# Shaping a minibinder against a Roadblock/LAMTOR2 protein

Let's begin with the surface our binder covers: one face of a helix, where aromatic and aliphatic side chains lie among charged and polar ones. It belongs to a Roadblock/LAMTOR2 domain-containing protein from Candidatus Lokiarchaeota archaeon. Every structure and binding verdict here comes from computation, not measurement.

The target: MSTARLTEILKQLIGNGFKAGIFALKDGLPIASQNNKNVNDKMVAAMAAMLADTAERAKADLDLSNMESIKIVYEDACILCRNINVAEGGNSYLLAVLVDKPDSDEVEKYHAQLMDWAVDNGRPILQKLSAL

The starting minibinder, 74 residues long: MSLEEYFLEMAEKGEDLKVVLIFLAQVAKDEDGELDEEEKEAIKRILELLAEFFKDSEYGEKARELKKIFSKRL

Predicted complex (target, then binder):
């Protein structure tokens, strides 16, 4: 099942240092989510909804193109979000994660590489879901 | 591709080798994590590449330390 594959990608992110992750539709509706024991699934869903709403409101109010990424930096944590296009003119999705604030540029780049990997592996799965 | 293969390709290109070290350190911290044979082979090859690239640097010591940690699991 396609959502099982998305869940597996998220489990690998959690196992490699992320506290939570979610694939969602561009309006924030969850498709798959995972979190460690310190974060609950309602908090992860709320994160996706907030990011989607913020991105779409800013786009509309400022007459911008599609969101590509969002990064919110807190004192001790970061939220990272990526847009995932599966077809020109087709549905858009997002991948959002919560992680501890990186303590070096190398850790920050490591987080970005994990996001790149997750987007690259998630895109074909989301493309198949979009075609249903 | 698996996450291990993703970082193996990065190491093979010589790209962001310090980031590859961080990845291995994270895998090493997850001592209860299970690795299939393809993942184990990828990690072995990454460790070989890092030892070669960093043989005379502080990162070389870290790579050798990781090799010791992984030898118990591989």
């Amino acid at each position: 099942m396609s959502t099982a594959r998305l869940t597996e990608i998220l489990k690998q992110l959690i196992g490699n240092g992320f506290k939570a992750g979610i694939f969602a539709l561009k309006d924030g509706l969850p498709i798959a989510s995972q979190n460690n024991k310190n974060v609950n699934d309602k908090m992860v869903a709320a994160m996706a909804a907030m990011l989607a709403d913020t991105a779409e409101r800013a786009k509309a109010d400022l007459d911008l193109s599609n969101m590509e990424s969002i990064k919110i930096v807190y004192e001790d944590a970061c939220i990272l979000c990526r847009n995932i296009n599966v077809a020109e003119g087709g549905n858009s999705y997002l991948l959002a994660v919560l992680v501890d604030k990186p303590d070096s540029d190398e850790v920050e780049k490591y987080h970005a590489q994990l996001m790149d990997w997750a987007v690259d592996n998630g895109r074909p799965i989301l493309q198949k879901l979009s075609a249903l | 591709m698996s996450l291990e293969e993703y970082f193996l390709e990065m190491a093979e290109k010589g790209e962001d080798l310090k980031v590859v070290l961080i990845f291995l350190a994270q895998v090493a911290k997850d001592e209860d994590g299970e690795l299939d044979e393809e993942e184990k082979e990828a990690i072995k090859r990454i460790l070989e590449l890092l030892a070669e690239f960093f043989k005379d640097s502080e990162y070389g010591e870290k790579a050798r330390e990781l090799k010791k940690i992984f030898s118990k699991r591989l």

The binder's first helix lies against target Gln113, Leu114 and Trp117, and its second gathers around target Tyr110. We compare each step with the best design so far, which I call the reference.

## Around the target's Tyr110

We start with M1I and F23N. The backbone of binder Met1 hydrogen-bonds to target Trp117 and Asn121, while Phe23, in helix 2, rests against target Tyr110. With these mutations, the binder is predicted to bind far more loosely. No reliable pose emerges, but a small amide probably replaces an aromatic ring poorly.

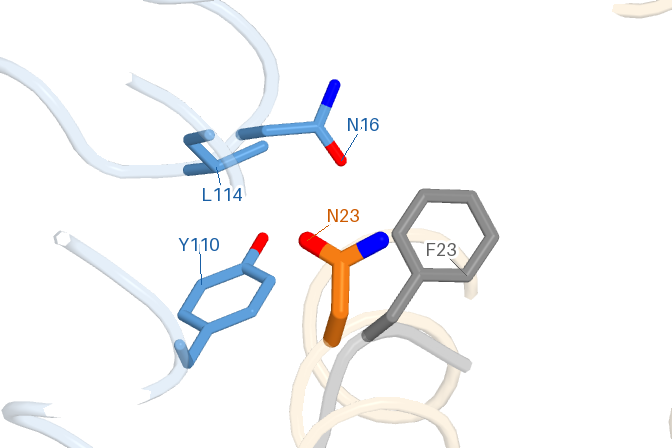
F23N laid onto the earlier pose near target Asn16, Tyr110 and Leu114, with the old side chain gray, the new one orange and the target blue. Only one of the repeated predictions is pictured each time, with dashes for its possible hydrogen bonds; the description keeps to bonds found in a majority of the models.

Next come M10N and F23L. Binder Met10, in helix 1, touches target Gln113, and Phe23 meets Tyr110. After this step, the modelled hold is much weaker than the reference's. The pose is uncertain; perhaps hydrophobicity alone is insufficient at position 23, though losing methionine could also be responsible.

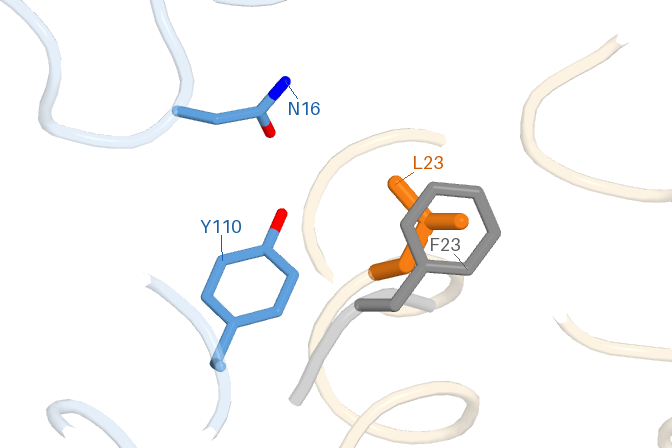
F23L beside target Asn16 and Tyr110.

Now take Q26N and D56N. Binder Gln26, in helix 2, leans on target Tyr110, while the loop residue Asp56 has no lasting contact. This variant is likely to bind about as well as the reference, which stays. Asn26 still reaches Tyr110, so a shorter amide seems adequate.

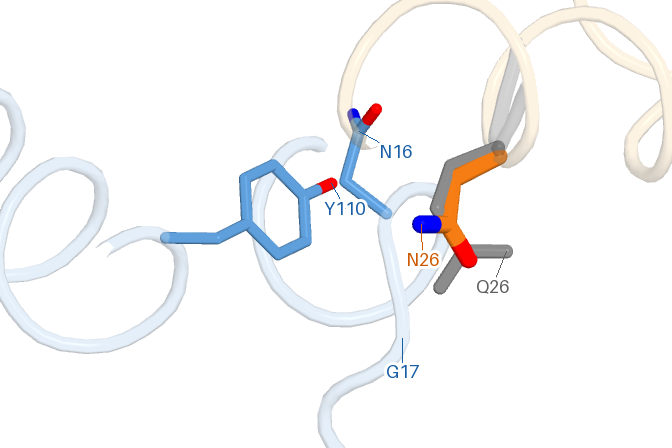
Q26N with target Asn16, Gly17 and Tyr110.

Y6H and Q26Y change binder Tyr6, which hydrogen-bonds to target Gln113 and lies against it and Trp117, and Gln26, beside target Tyr110. In predicted binding, this is neither a gain nor a loss, and we keep neither mutation. His6 retains the hydrogen bond but loses packing against Gln113, while Tyr26 adds target Asn16 and Gly17. The effects may cancel.

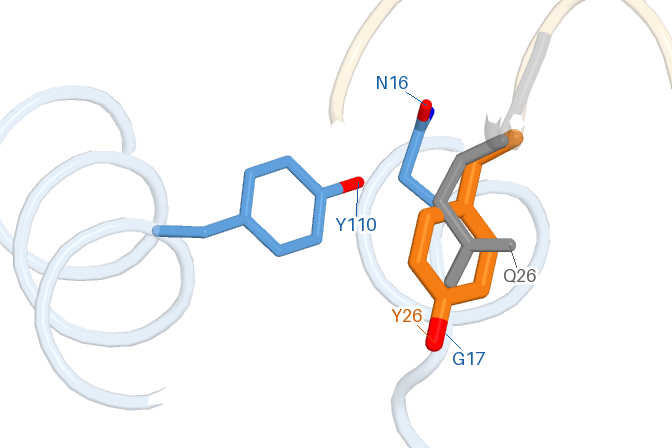
Q26Y with target Asn16, Gly17 and Tyr110.

Consider F7Y with Q26H. Binder Phe7, in helix 1, touches target Tyr110, Gln113 and Leu114, and Gln26 touches Tyr110. The computed verdict is stabilizing, so this becomes the reference. Tyr7 gives up Leu114 and hydrogen-bonds to Gln113, which also gains a bond from binder Asp16 and loses the one from binder Tyr6. His26 adds target Asn16. Either the rearranged polar network or the wider packing could explain the gain.

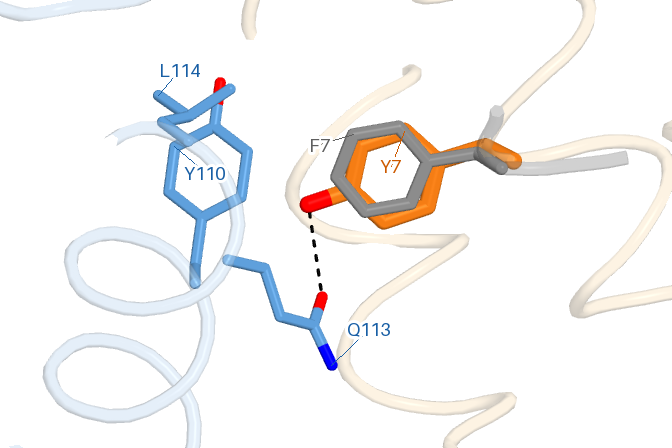
F7Y among target Tyr110, Gln113 and Leu114.

V19Q and F23S both sit in helix 2, where Val19 meets target Glu106, Lys109 and Tyr110, and Phe23 now meets target Asn16 and Tyr110. With both in place, the binder is expected to bind far more loosely. There is no dependable pose, but polar replacements plausibly strip away the hydrophobic cover around Tyr110.

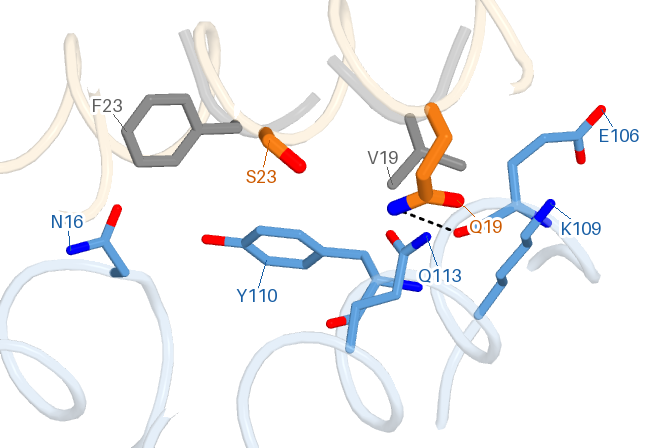
V19Q and F23S facing target Asn16, Glu106, Lys109, Tyr110 and Gln113.

## The two contact helices and the framework

Turn to L3F and Y6F, in helix 1. Binder Leu3 nestles among target Asn16, Leu114 and Trp117, and Tyr6 lies on Gln113 and Trp117. After these mutations, the predicted grip is much looser than the reference's. The binder cannot be placed reliably. A rigid ring may fit position 3 badly, though Tyr6's hydroxyl disappears too.

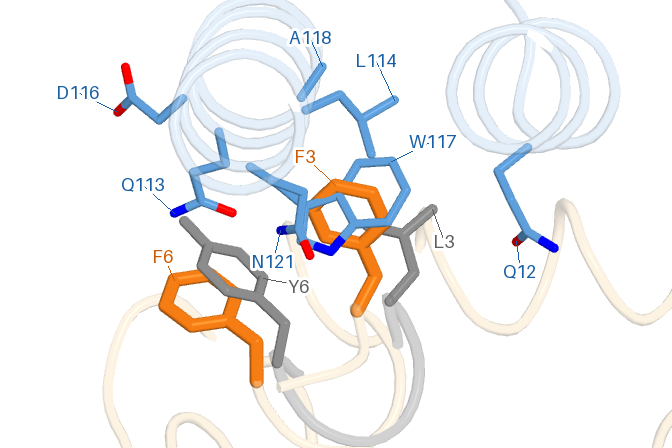
L3F and Y6F laid onto the earlier pose, near target Gln12, Gln113, Leu114 and Trp117.

F23D and H26F alter two binder residues that each contact target Asn16 and Tyr110. This variant is likely to bind far less avidly than the reference. Without a trustworthy pose we can only infer why: placing a carboxylate where a ring was packed should be costly.

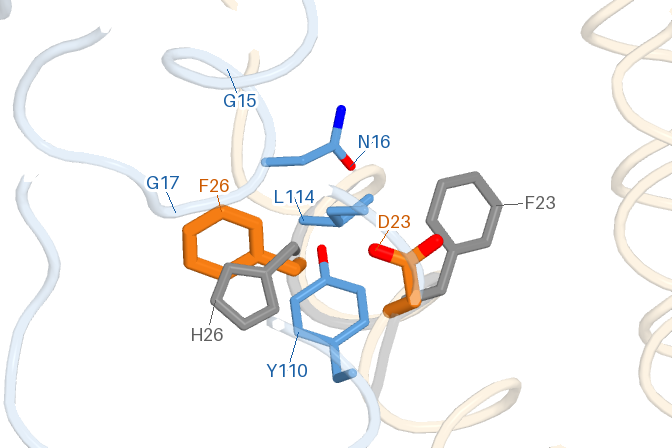
H26F and F23D laid onto the earlier pose, near target Gly15, Asn16, Gly17 and Tyr110.

L3K and Y6K return to binder Leu3 and Tyr6, which share target Trp117. In modelled binding, this is a large setback. No convincing pose results; two charged side chains probably give up water reluctantly on this largely hydrophobic patch.

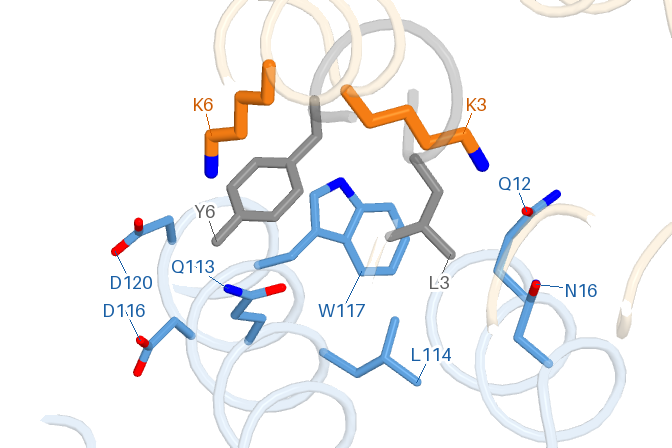
L3K and Y6K laid onto the earlier pose, near target Gln113, Leu114 and Trp117.

Now E4S, in helix 1, and A63V, in helix 4. Neither Glu4 nor Ala63 steadily touches the target. The predicted verdict is stabilizing for binding, and both mutations join the reference. The new residues make no steady contact either, so the contacts don't explain this gain.

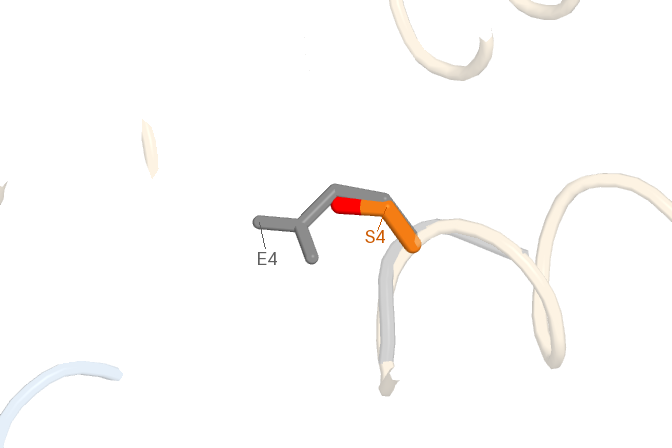
E4S, with no target residue near enough to draw.

## Along the target's Lys109, Gln113 and Trp117

M1Y and Y6W come next. Binder Met1 bonds through its backbone to target Trp117 and Asn121, and Tyr6 contacts Gln113 and Trp117. With this pair, the binder is predicted to bind much more loosely. Tyr1 loses the Asn121 bond, although Trp6 keeps its neighbours and binder Tyr7 gains target Leu114. Two bulkier rings may sit awkwardly at this end of the interface.

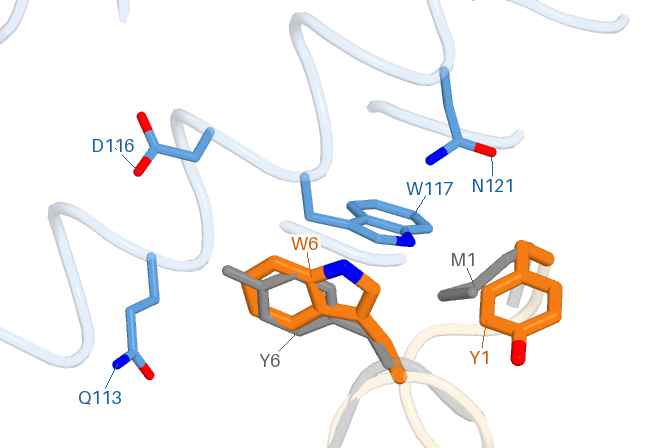
Y6W and M1Y with target Gln113, Asp116, Trp117 and Asn121.

Take Y7F with I22V. Binder Tyr7 touches target Tyr110 and hydrogen-bonds to Gln113, while Ile22, in helix 2, covers target Glu106, Val107 and Tyr110. After this step, the computed hold is looser than the reference's. Phe7 regains Leu114, and Gln113 bonds to binder Tyr6 instead of Tyr7 and Asp16. Val22 keeps its partners, but binder Val19 loses Glu106. Thinner packing or the altered bonds could be the cost.

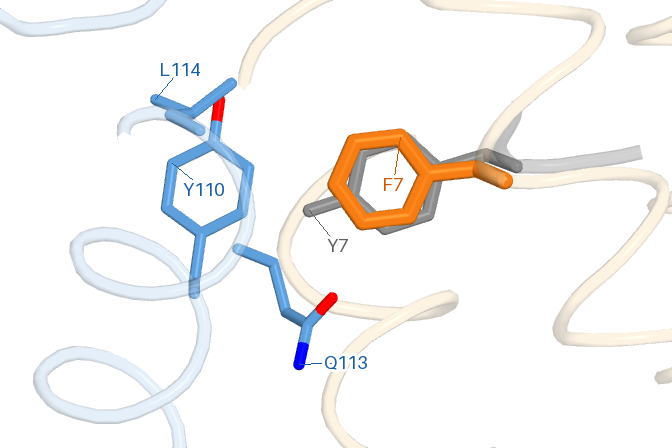
Y7F among target Tyr110, Gln113 and Leu114.

L3Y and D16H change binder Leu3, against target Asn16, Leu114 and Trp117, and the binder's loop residue Asp16, which forms a salt bridge with target Lys109 and bonds to Gln113. The variant is likely to bind far less avidly. Its pose is unresolved, and both the ring at position 3 and the missing negative charge are suspects.

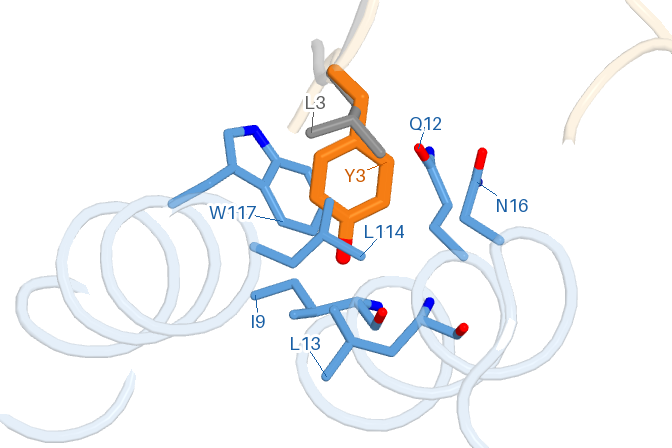
L3Y laid onto the earlier pose, near target Gln12, Leu13, Asn16, Leu114 and Trp117.

Now pair M1Q with Y7F. Recall that binder Met1 bonds to target Trp117 and Asn121, and Tyr7 to Gln113. Predicted binding neither gains nor loses, so the reference stands. Gln1 preserves both backbone bonds, while Phe7 brings the same rearrangement around Gln113 as before. That suggests Tyr7's hydroxyl is dispensable and points toward I22V in the earlier loss, unless Gln1 compensates here.

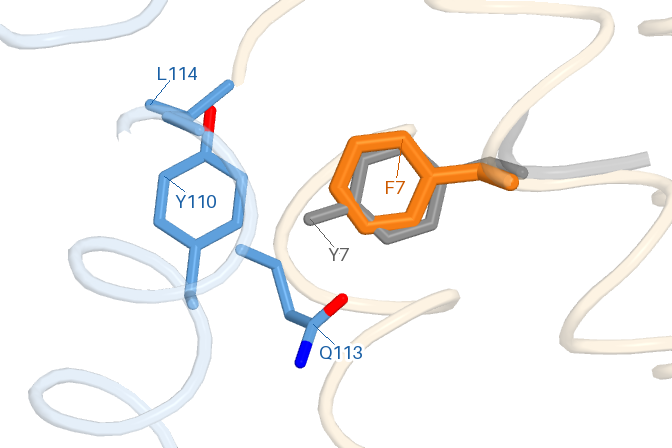
Y7F beside target Tyr110, Gln113 and Leu114.

## The edges near the target's Asn16 and Glu106

Consider D16W and V27N. Binder Asp16 pairs with target Lys109 and Gln113, while Val27, in helix 2, only grazes target Asn16. The computed verdict is strongly destabilizing. Trp16 still lies against Lys109, but the salt bridge and the Gln113 bond are gone. Asn27 gains a hydrogen bond to target Asn16, apparently too little to compensate.

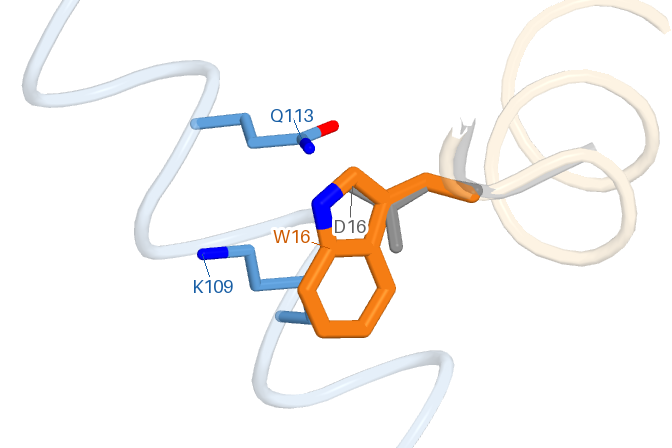
D16W with target Lys109 and Gln113.

L3A and K18R change binder Leu3, among target Asn16, Leu114 and Trp117, and Lys18, which brushes target Glu106 from helix 2. With these mutations, the binder is expected to bind more loosely. Arg18 forms a salt bridge with Glu106, Ala3's backbone bonds to target Gln12, and binder Tyr7 reaches Leu114. Yet Ala3 keeps only Trp117 of its former neighbours, and that lost packing probably outweighs the additions.

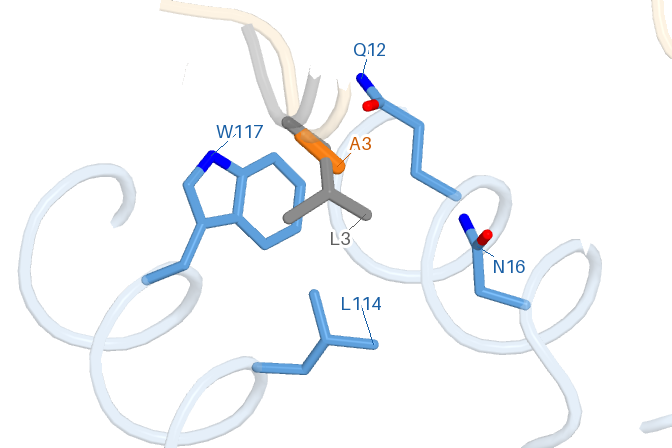
L3A with target Gln12, Asn16, Leu114 and Trp117.

Next are L3M and D30N. Binder Leu3 again starts against target Asn16, Leu114 and Trp117, and Asp30, in a loop, rests on target Gly15. After this step, the binder is predicted to hold on more tightly, and we carry both forward. Met3 keeps leucine's partners and adds target Gln12 and Leu13, while Asn30 hydrogen-bonds to Gly15's backbone. Binder Tyr6 also bonds to Gln113's backbone, and Tyr7 reaches Leu114. Methionine's flexible reach and the new bonds may both contribute.

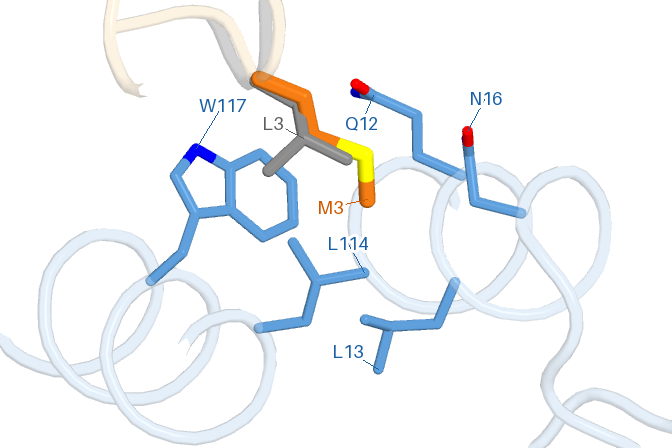
L3M among target Gln12, Leu13, Asn16, Leu114 and Trp117.

## The whole interface

The best design carries L3M, E4S, F7Y, Q26H, D30N and A63V, and is predicted to bind far better than the start.

Its sequence: MSMSEYYLEMAEKGEDLKVVLIFLAHVAKNEDGELDEEEKEAIKRILELLAEFFKDSEYGEKVRELKKIFSKRL

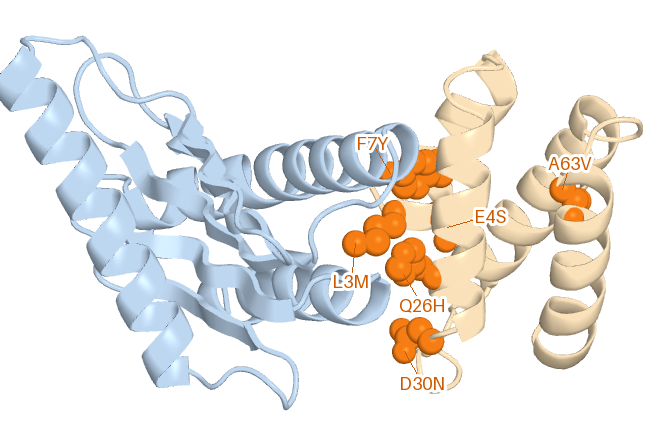
The final complex, with the target pale blue, the binder pale orange and side chains that differ from the start as orange spheres.

So what does this target want? Our mutations come in pairs, so individual preferences remain inferences. Around target Tyr110, the predictions favor hydrophobic cover from binder Val19, Ile22 and Phe23, with an aromatic ring at position 7. Position 26 is more tolerant, with histidine in the best design. Near target Leu114 and Trp117, they favor methionine or leucine at binder position 3, tyrosine or perhaps histidine at 6, and intact backbone bonds at 1. Opposite target Lys109, they favor the negative charge of binder Asp16.

On the binder, the predictions argue against replacing Phe23 or Asp16, making positions 10 or 19 polar, shortening Ile22, or putting a ring, a lysine or an alanine at position 3. They favor adding polar contacts at the edges only while the central packing and the salt bridge to Lys109 stay intact.